# Nanobody variants against a bacterial BRO family N-terminal domain

Our target is a bacterial BRO family N-terminal domain: MAKKEVITYSQQTFENIKHTDENGTEFWYARELQKALEYTEYGKFLPVIKKAIEACRKTGFDEGNHFAHVSEMVNIGSGAERKMDSYKLSRYACYLIVMNGDPRKEVIALGQTYFAVKTRQNEI

Our starting binder is this nanobody: QLQLVESGGGLVQAGGSMRLSCAASGTIINYDMGWHRQAPGKQRELVAKIGFDSTFYDDSVKGRFTISRDNTKNTVYLQMNSLKVEDTAVYYCAASENYGFNFSYWGQGTQVTVSS

Here is the predicted structure of the unmutated complex.
């Protein structure tokens, strides 16, 4: 019961931070994904993103098609916000990120399930 | 390497209807599929896109065009109703592997001509 409810909540969390651009393309912001994956510091999350970019290059895909540099409004304390460097991430980029995350974190395993579902050929 | 072949284009009178088809050489389940068009002297523009669970339409075609997919036949369709002369263009089928931001595979195009 409790583990199933945690899985359902985490799936809804990843869906709730999904965005759609003006052309109907789904994407995620890196700093929102950071929080969903329970990384407290962006500086600890950024190396995971960099490993995912490297993995994307090694598969022969265009990394710019999956990892786009952007700015996000970030709360820097006291209610203040600042634009800071971040990424727009495709679903595949998010999948590569969770594949390079700490496998002991339960949320990483849940993210792997969420982002991988559309890539399985046997769903139809 | 996914190959895409469009069919169904031709001449149609304004107000009429036409259905375009796009046959893919392999499974399309892991792709965003889209239709783009390019009128003479203009930039190619996205008309409609269909993903896993979502669709997108350019404002100029909303309510008139419908994109659909048949994953068992690896085919994508564009139903075009209430056609206008402004819809005259070469229509291209396109695919974005792994739901990436950009389309990487393109068909040869099919001409749609709407006469007044």
């Amino acid at each position: 019961m409790a583990k199933k409810e945690v899985i359902t909540y985490s799936q809804q969390t990843f869906e709730n931070i999904k965005h759609t651009d003006e052309n109907g393309t789904e994407f995620w912001y890196a700093r929102e994904l950071q929080k969903a994956l329970e990384y407290t510091e962006y500086g600890k999350f950024l190396p995971v993103i960099k490993k995912a970019i490297e993995a994307c290059r090694k598969t022969g895909f265009d990394e710019g098609n999956h990892f786009a540099h952007v700015s996000e409004m970030v709360n820097i304390g006291s209610g203040a916000e600042r634009k800071m460097d971040s990424y727009k991430l495709s679903r595949y980029a998010c999948y590569l990120i969770v594949m390079n995350g700490d496998p002991r974190k339960e949320v990483i395993a849940l993210g792997q399930t969420y982002f991988a579902v559309k890539t399985r050929q046997n769903e139809i | 390497q996914l190959q895409l072949v469009e069919s169904g284009g031709g001449l149609v009178q304004a107000g009429g209807s036409m259905r375009l088809s796009c046959a893919a050489s392999g499974t399309i389940i892991n792709y965003d599929m889209g239709w783009h068009r390019q009128a003479p002297g203009k930039q190619r523009e996205l008309v409609a896109k269909i993903g896993f669970d979502s669709t997108f339409y350019d404002d100029s075609v909303k309510g008139r065009f419908t994109i659909s997919r048949d994953n068992t036949k690896n085919t994508v369709y564009l139903q075009m109703n209430s056609l206008k002369v402004e819809d005259t263009a070469v229509y291209y089928c396109a695919a974005s592997e792994n739901y990436g931001f950009n389309f990487s595979y393109w068909g040869q195009g099919t001409q749609v001509t709407v006469s007044s």

Let's look at the site. The nanobody's CDR2 lies against target residues Glu22 to Thr25 and reaches Lys118, while CDR3 covers a patch around the target's Phe61, Asn65, His66 and Tyr92. Numbering is sequential along each chain, without an antibody scheme. None of these binders has been made or tested; structures and outcomes alike are computed. We compare each mutant with the parent, the best design so far.

## F101K

We begin in CDR3, where Phe101 nestles against target Phe27, Asn65, His66, Ala68 and Lys88 to Ser90, its backbone hydrogen-bonding to Asn65. As a variant of the parent, F101K is a weaker predicted binder. It has no reliable pose, perhaps because a flexible, charged chain replaces a ring poorly here.

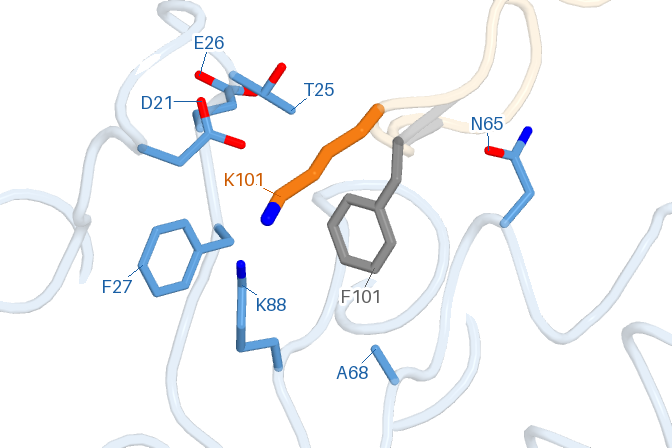
F101K is laid onto the parent's pose, with the old side chain gray, the new one orange, and target residues, including Phe27 and Asn65, blue. Dashes in these pictures mark polar contacts in a single prediction; some don't hold up in repeat predictions, and the text doesn't count them.

## F101L

Leucine offers that same patch a hydrophobic side chain without a ring. If F101L is made, the nanobody is expected to bind far worse. Its placement is uncertain, and the loss suggests that hydrophobicity alone is insufficient.

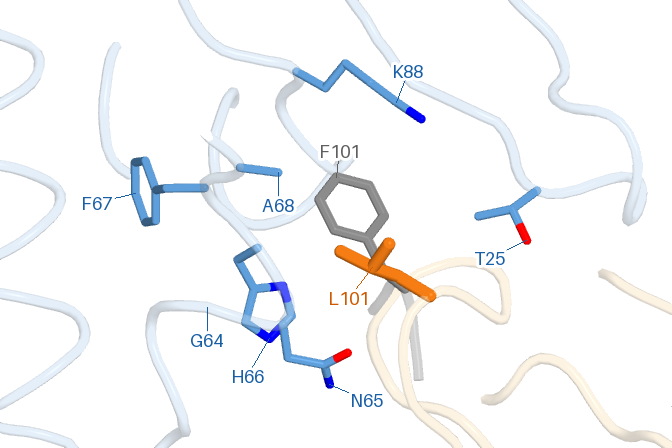
F101L is overlaid on the parent's pose near target Asn65, His66 and Ala68.

## G100E

Next door, Gly100 only grazes target Thr25, Asn65, His66 and Ser90. The G100E mutant seems, in prediction, to bind far less strongly than the parent. No clear pose emerges; there may be little room for a side chain, or the loop may need glycine's flexibility.

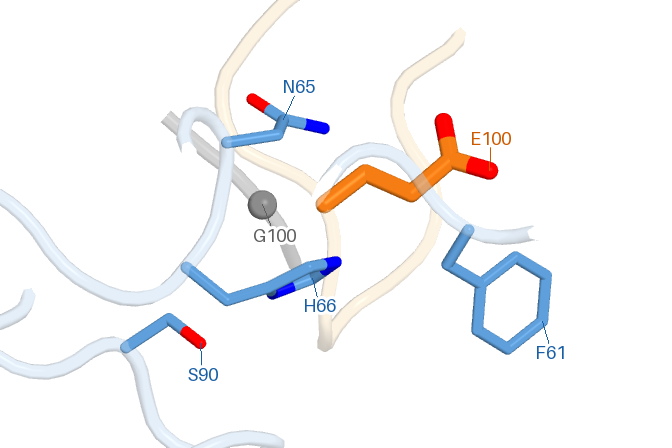
G100E is superimposed on the parent's pose beside target Asn65, His66 and Ser90.

## D53T + F101V

Here threonine replaces CDR2's Asp53, which brushes target Lys118, and valine replaces the Phe101 ring beside target Phe27 and His66. This variant is a far weaker predicted binder, with no dependable pose. Losing the ring is a plausible cause, but we cannot separate the mutations.

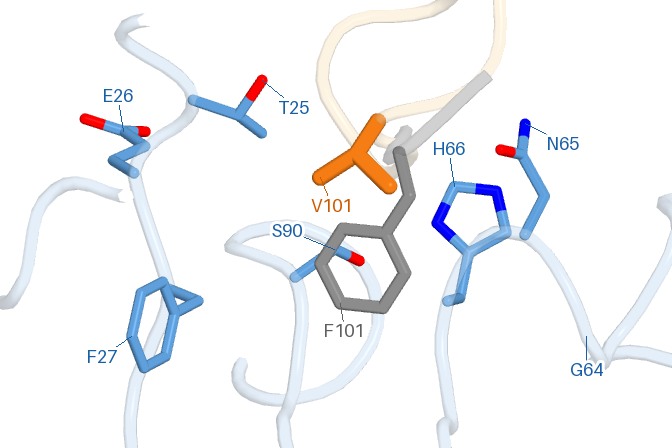
F101V is laid onto the parent's pose near target Phe27, Asn65 and His66.

## F101Y

Tyrosine keeps the ring that meets target Phe27 and His66 and adds a hydroxyl. With F101Y, the nanobody is expected to bind far worse. We get no trustworthy contacts, though a snug site might lack space or a partner for that hydroxyl.

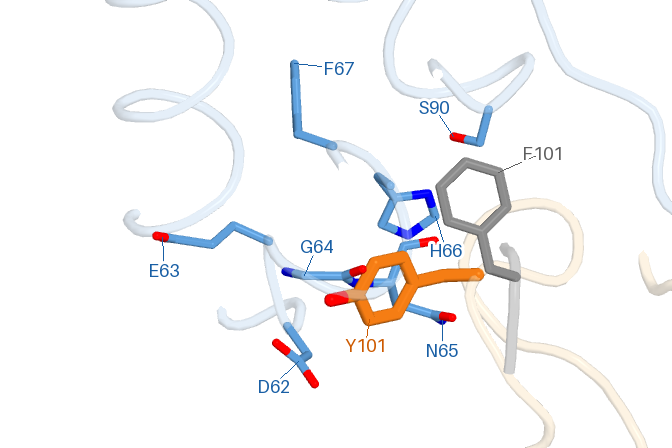
F101Y is overlaid on the parent's pose beside target Asn65, His66 and Phe67.

## F52I + G100D

This pair changes CDR2's Phe52, resting against target Lys118, and Gly100, skimming target Asn65 and His66. The modelled mutant seems to bind far less strongly, and its position is unresolved. An acid at binder position 100 echoes G100E, although isoleucine may also contribute.

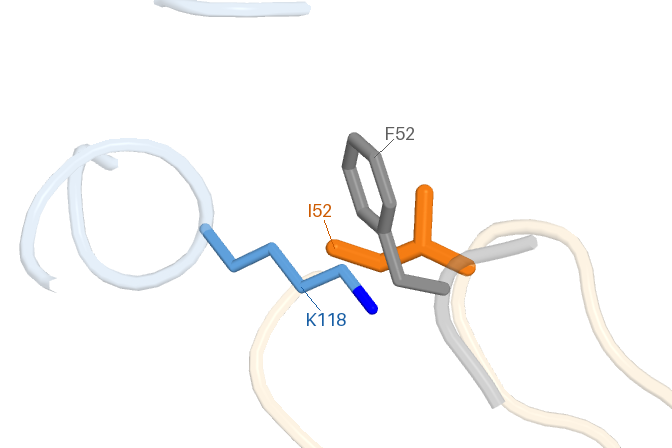
F52I is superimposed on the parent's pose next to target Lys118.

## K49T

In CDR2, Lys49 lies against target Gly24 and hydrogen-bonds to Thr25 and the Asn23 backbone. Compared with the parent, K49T is a far weaker predicted binder. It finds no settled pose; threonine is probably too short to reach those partners.

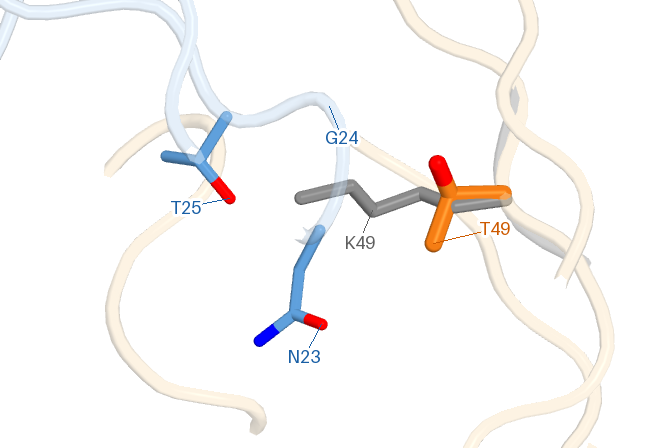
K49T is laid onto the parent's pose by target Asn23, Gly24 and Thr25.

## S54E

Ser54, also in CDR2, makes no lasting target contact. If it becomes glutamate, we expect far worse binding. The pose is uncertain, and the contacts don't explain the loss.

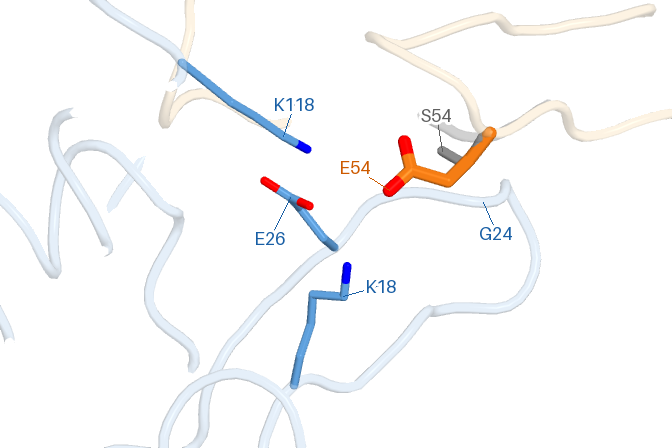
S54E is overlaid on the parent's pose with target Lys18, Glu26 and Lys118.

## K49N

Now an amide replaces the Lys49 amine that bonds to target Asn23 and Thr25. K49N appears, by computation, to bind far less strongly than the parent. It cannot be placed reliably. Asparagine can donate hydrogen bonds but, like threonine, probably lacks the reach.

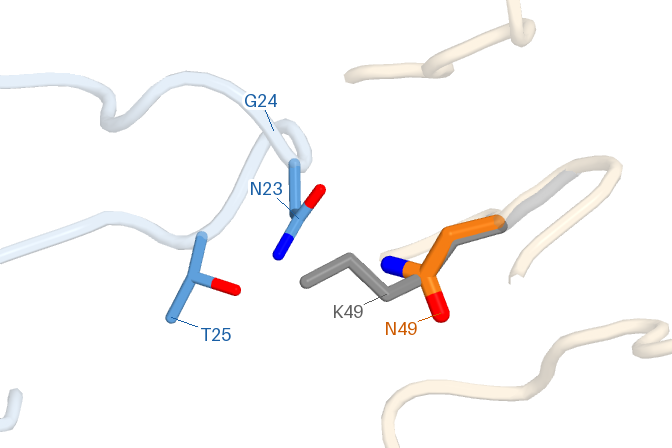
K49N is superimposed on the parent's pose near target Asn23, Gly24 and Thr25.

## I29S + F56Y

CDR1's Ile29 lightly touches target Arg120, Gln121 and Ile124, while CDR2's Phe56 covers target Glu22 to Gly24. As a variant of the parent, I29S + F56Y is predicted to be about equally effective. Ser29 has no persistent contact, and Tyr56 still meets target Asn23 and Gly24, suggesting that the lost contacts matter little. We keep the parent.

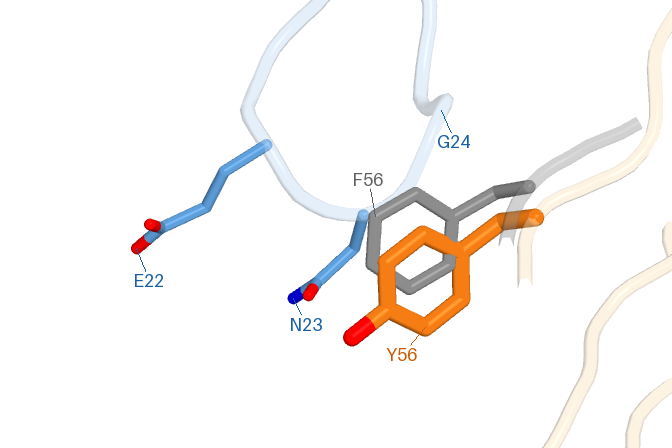
F56Y in the double mutant is shown with target Glu22, Asn23 and Gly24.

## F56Y

Take that mutation alone, on the ring facing target Glu22 to Gly24. If F56Y is made, predicted binding stays about the same, and so the parent stands. Tyr56 now rests only on target Asn23, so this position seems to tolerate a hydroxyl and some change in packing.

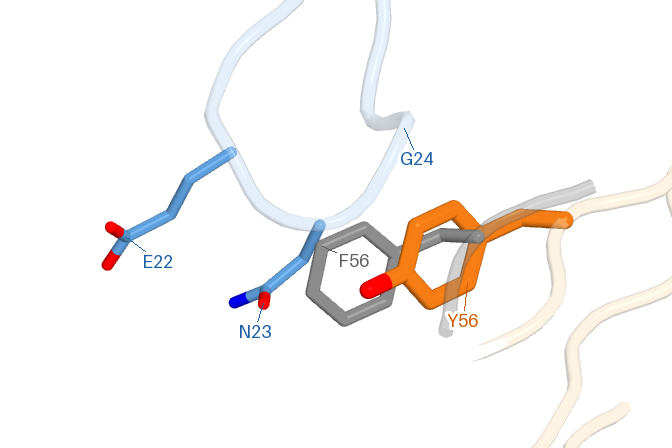
F56Y is shown beside target Glu22, Asn23 and Gly24.

## N98M

Back in CDR3, Asn98 leans on target Tyr92. The N98M mutant seems, in prediction, to bind far more strongly, and it becomes the parent.

Met98 packs against target Val117. Its neighbour Glu97 gains contact with target Asp62, plus hydrogen bonds to that residue's backbone and to target His66, while the binder's Asn102 loses its side-chain bond to target Asn65. Methionine's longer, nonpolar chain may suit the valine and help seat the loop.

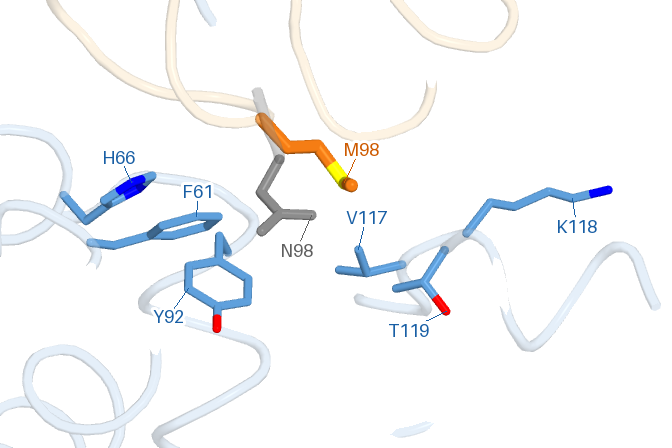
N98M is shown among target Phe61, His66, Tyr92 and Val117.

## F101L with Met98

In this parent, Phe101 holds its earlier contacts and also meets target Thr25. As a variant of it, F101L is a weaker predicted binder. Leucine keeps the backbone bonds to target Asn65 but loses packing against Thr25, Phe27, Ala68 and Leu89, and the binder's Tyr99 leaves target Tyr92. The smaller side chain apparently underfills the site.

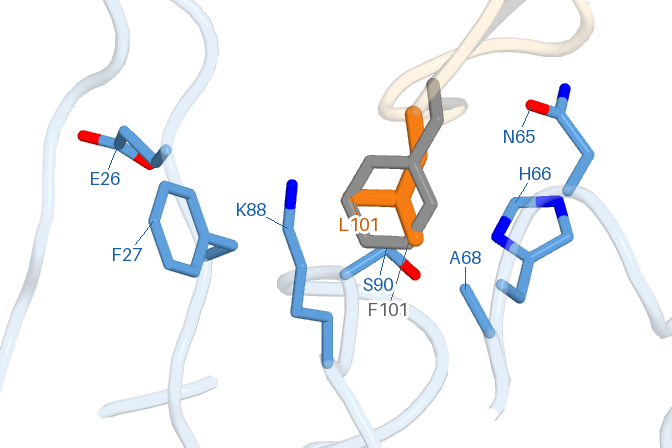
F101L is shown with target Phe27, Asn65, His66 and Lys88.

## N102R

CDR3's Asn102 holds target Asn65 through its own backbone. With arginine here, the nanobody is expected to bind about equally well. Arg102 keeps that bond, packs against target Asn65, forms a salt bridge with Asp62 and hydrogen-bonds to the Gly64 backbone. The cost of ordering and desolvating arginine may cancel these gains, and the mutation is not carried forward.

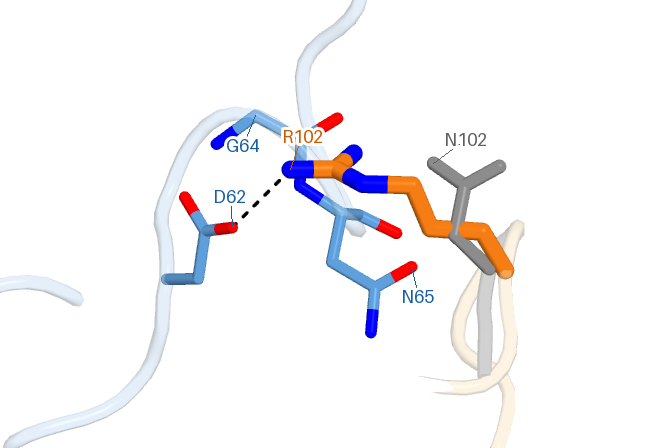
N102R is shown beside target Asp62, Gly64 and Asn65.

## F52H + S96T

Phe52 rests on target Lys118, and CDR3's Ser96 just reaches target Asn65. The F52H + S96T mutant seems, as modelled, to bind more strongly, and it becomes the parent. His52 now lies against target Arg120, and Thr96 hydrogen-bonds to target Asn65. A more polar ring may suit that charged surface, and threonine's branch may orient its hydroxyl, but neither mutation can take the credit alone.

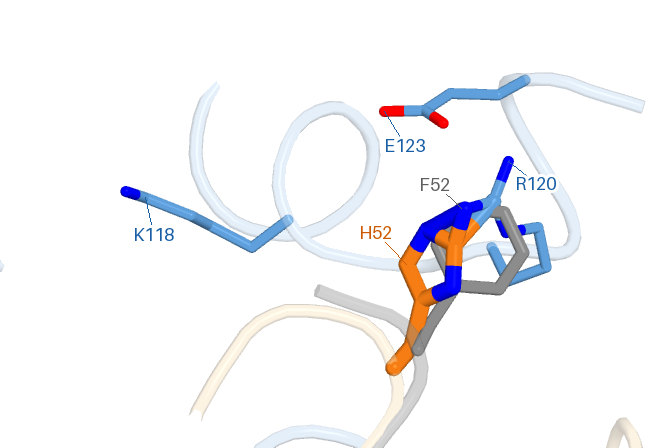
F52H is shown with target Lys118, Arg120 and Glu123.

## F101P

We return to Phe101, with its broad packing and backbone bonds to target Asn65. Relative to the parent, F101P is a far weaker predicted binder. Proline touches only target Thr25 and Asn65, and those bonds vanish. The pose shifts, costing Lys49 its bond to target Asn23 and Phe56 its contact with target Glu22. Proline lacks both an aromatic ring and a backbone NH, which probably undermines packing and hydrogen bonding together.

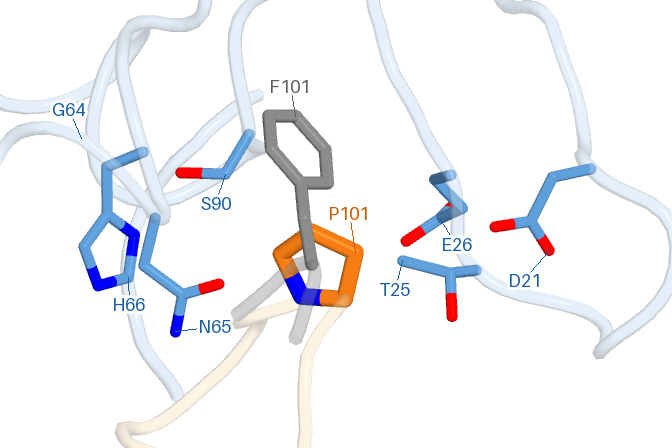
F101P is shown near target Thr25, Asn65 and His66.

## E97D + Y99F

In CDR3, Glu97 lies on target Phe61 and hydrogen-bonds to Asn65, His66 and the Asp62 backbone. The binder's Tyr99 meets target Arg91 and Tyr92 and bonds to the Lys118 backbone. If E97D + Y99F is made, we expect far worse binding.

Asp97 keeps target Phe61 and Asp62 but loses Asn65 and His66. The binder's Phe99 retains only target Arg91, and Phe56 lets go of target Glu22. The shorter acid, the missing hydroxyl or both could be responsible.

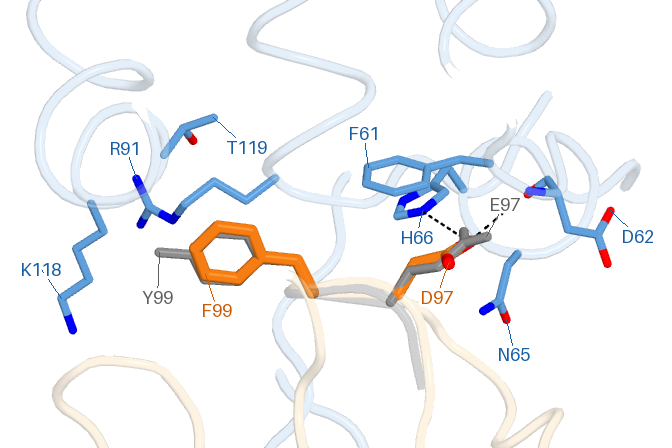
E97D + Y99F is shown with target Asp62, Asn65, His66, Arg91 and Lys118.

## K49N with His52, Thr96 and Met98

Lys49 still bonds to target Thr25 and the Asn23 backbone. Here K49N seems, in prediction, to bind far less strongly than the parent. Asn49 makes no sustained contact, and Phe56 loses target Glu22, supporting the idea that lysine's length matters.

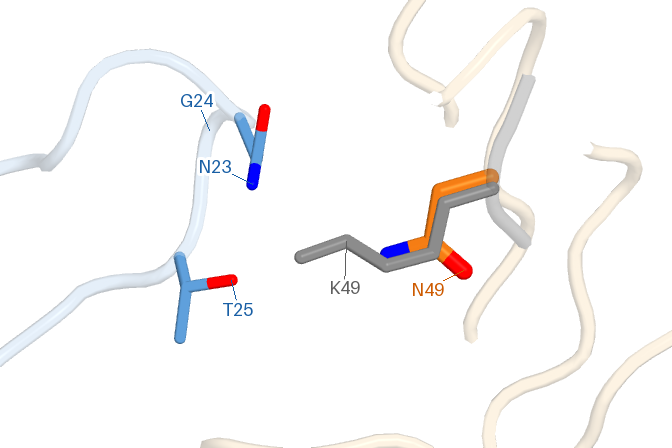
K49N is shown beside target Asn23, Gly24 and Thr25.

## What this target wants

The best design carries F52H + S96T + N98M and is predicted to bind far better than the start, with a confidently modelled interface.

Here is its sequence: QLQLVESGGGLVQAGGSMRLSCAASGTIINYDMGWHRQAPGKQRELVAKIGHDSTFYDDSVKGRFTISRDNTKNTVYLQMNSLKVEDTAVYYCAATEMYGFNFSYWGQGTQVTVSS

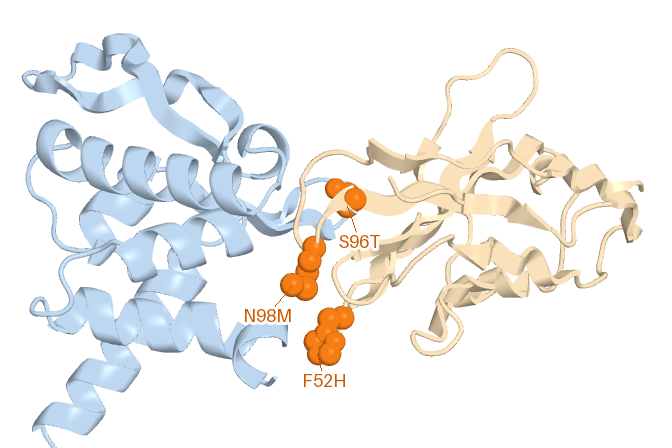
The whole final complex shows the target in pale blue and the binder in pale orange, with the F52H, S96T and N98M side chains as orange spheres.

The predictions favor a CDR3 anchored by phenylalanine at 101, its ring spanning the patch around target Phe27 and His66 and its backbone bonded to target Asn65. They favor glycine at 100 and methionine at 98, the mutation with the largest predicted gain. Glu97 and Tyr99, changed only together, appear to supply the reach and hydroxyl for hydrogen bonding. In CDR2, they favor the long Lys49 reaching target Asn23 and Thr25, and His52 in combination with CDR3's Thr96.

Binder position 56 accepts either phenylalanine or tyrosine, and 102 accepts arginine, though its extra contacts bring no clear predicted gain. The predictions advise against acids at 54 or 100, shorter side chains at 49, the E97D + Y99F pair, and every replacement tried for Phe101, even tyrosine.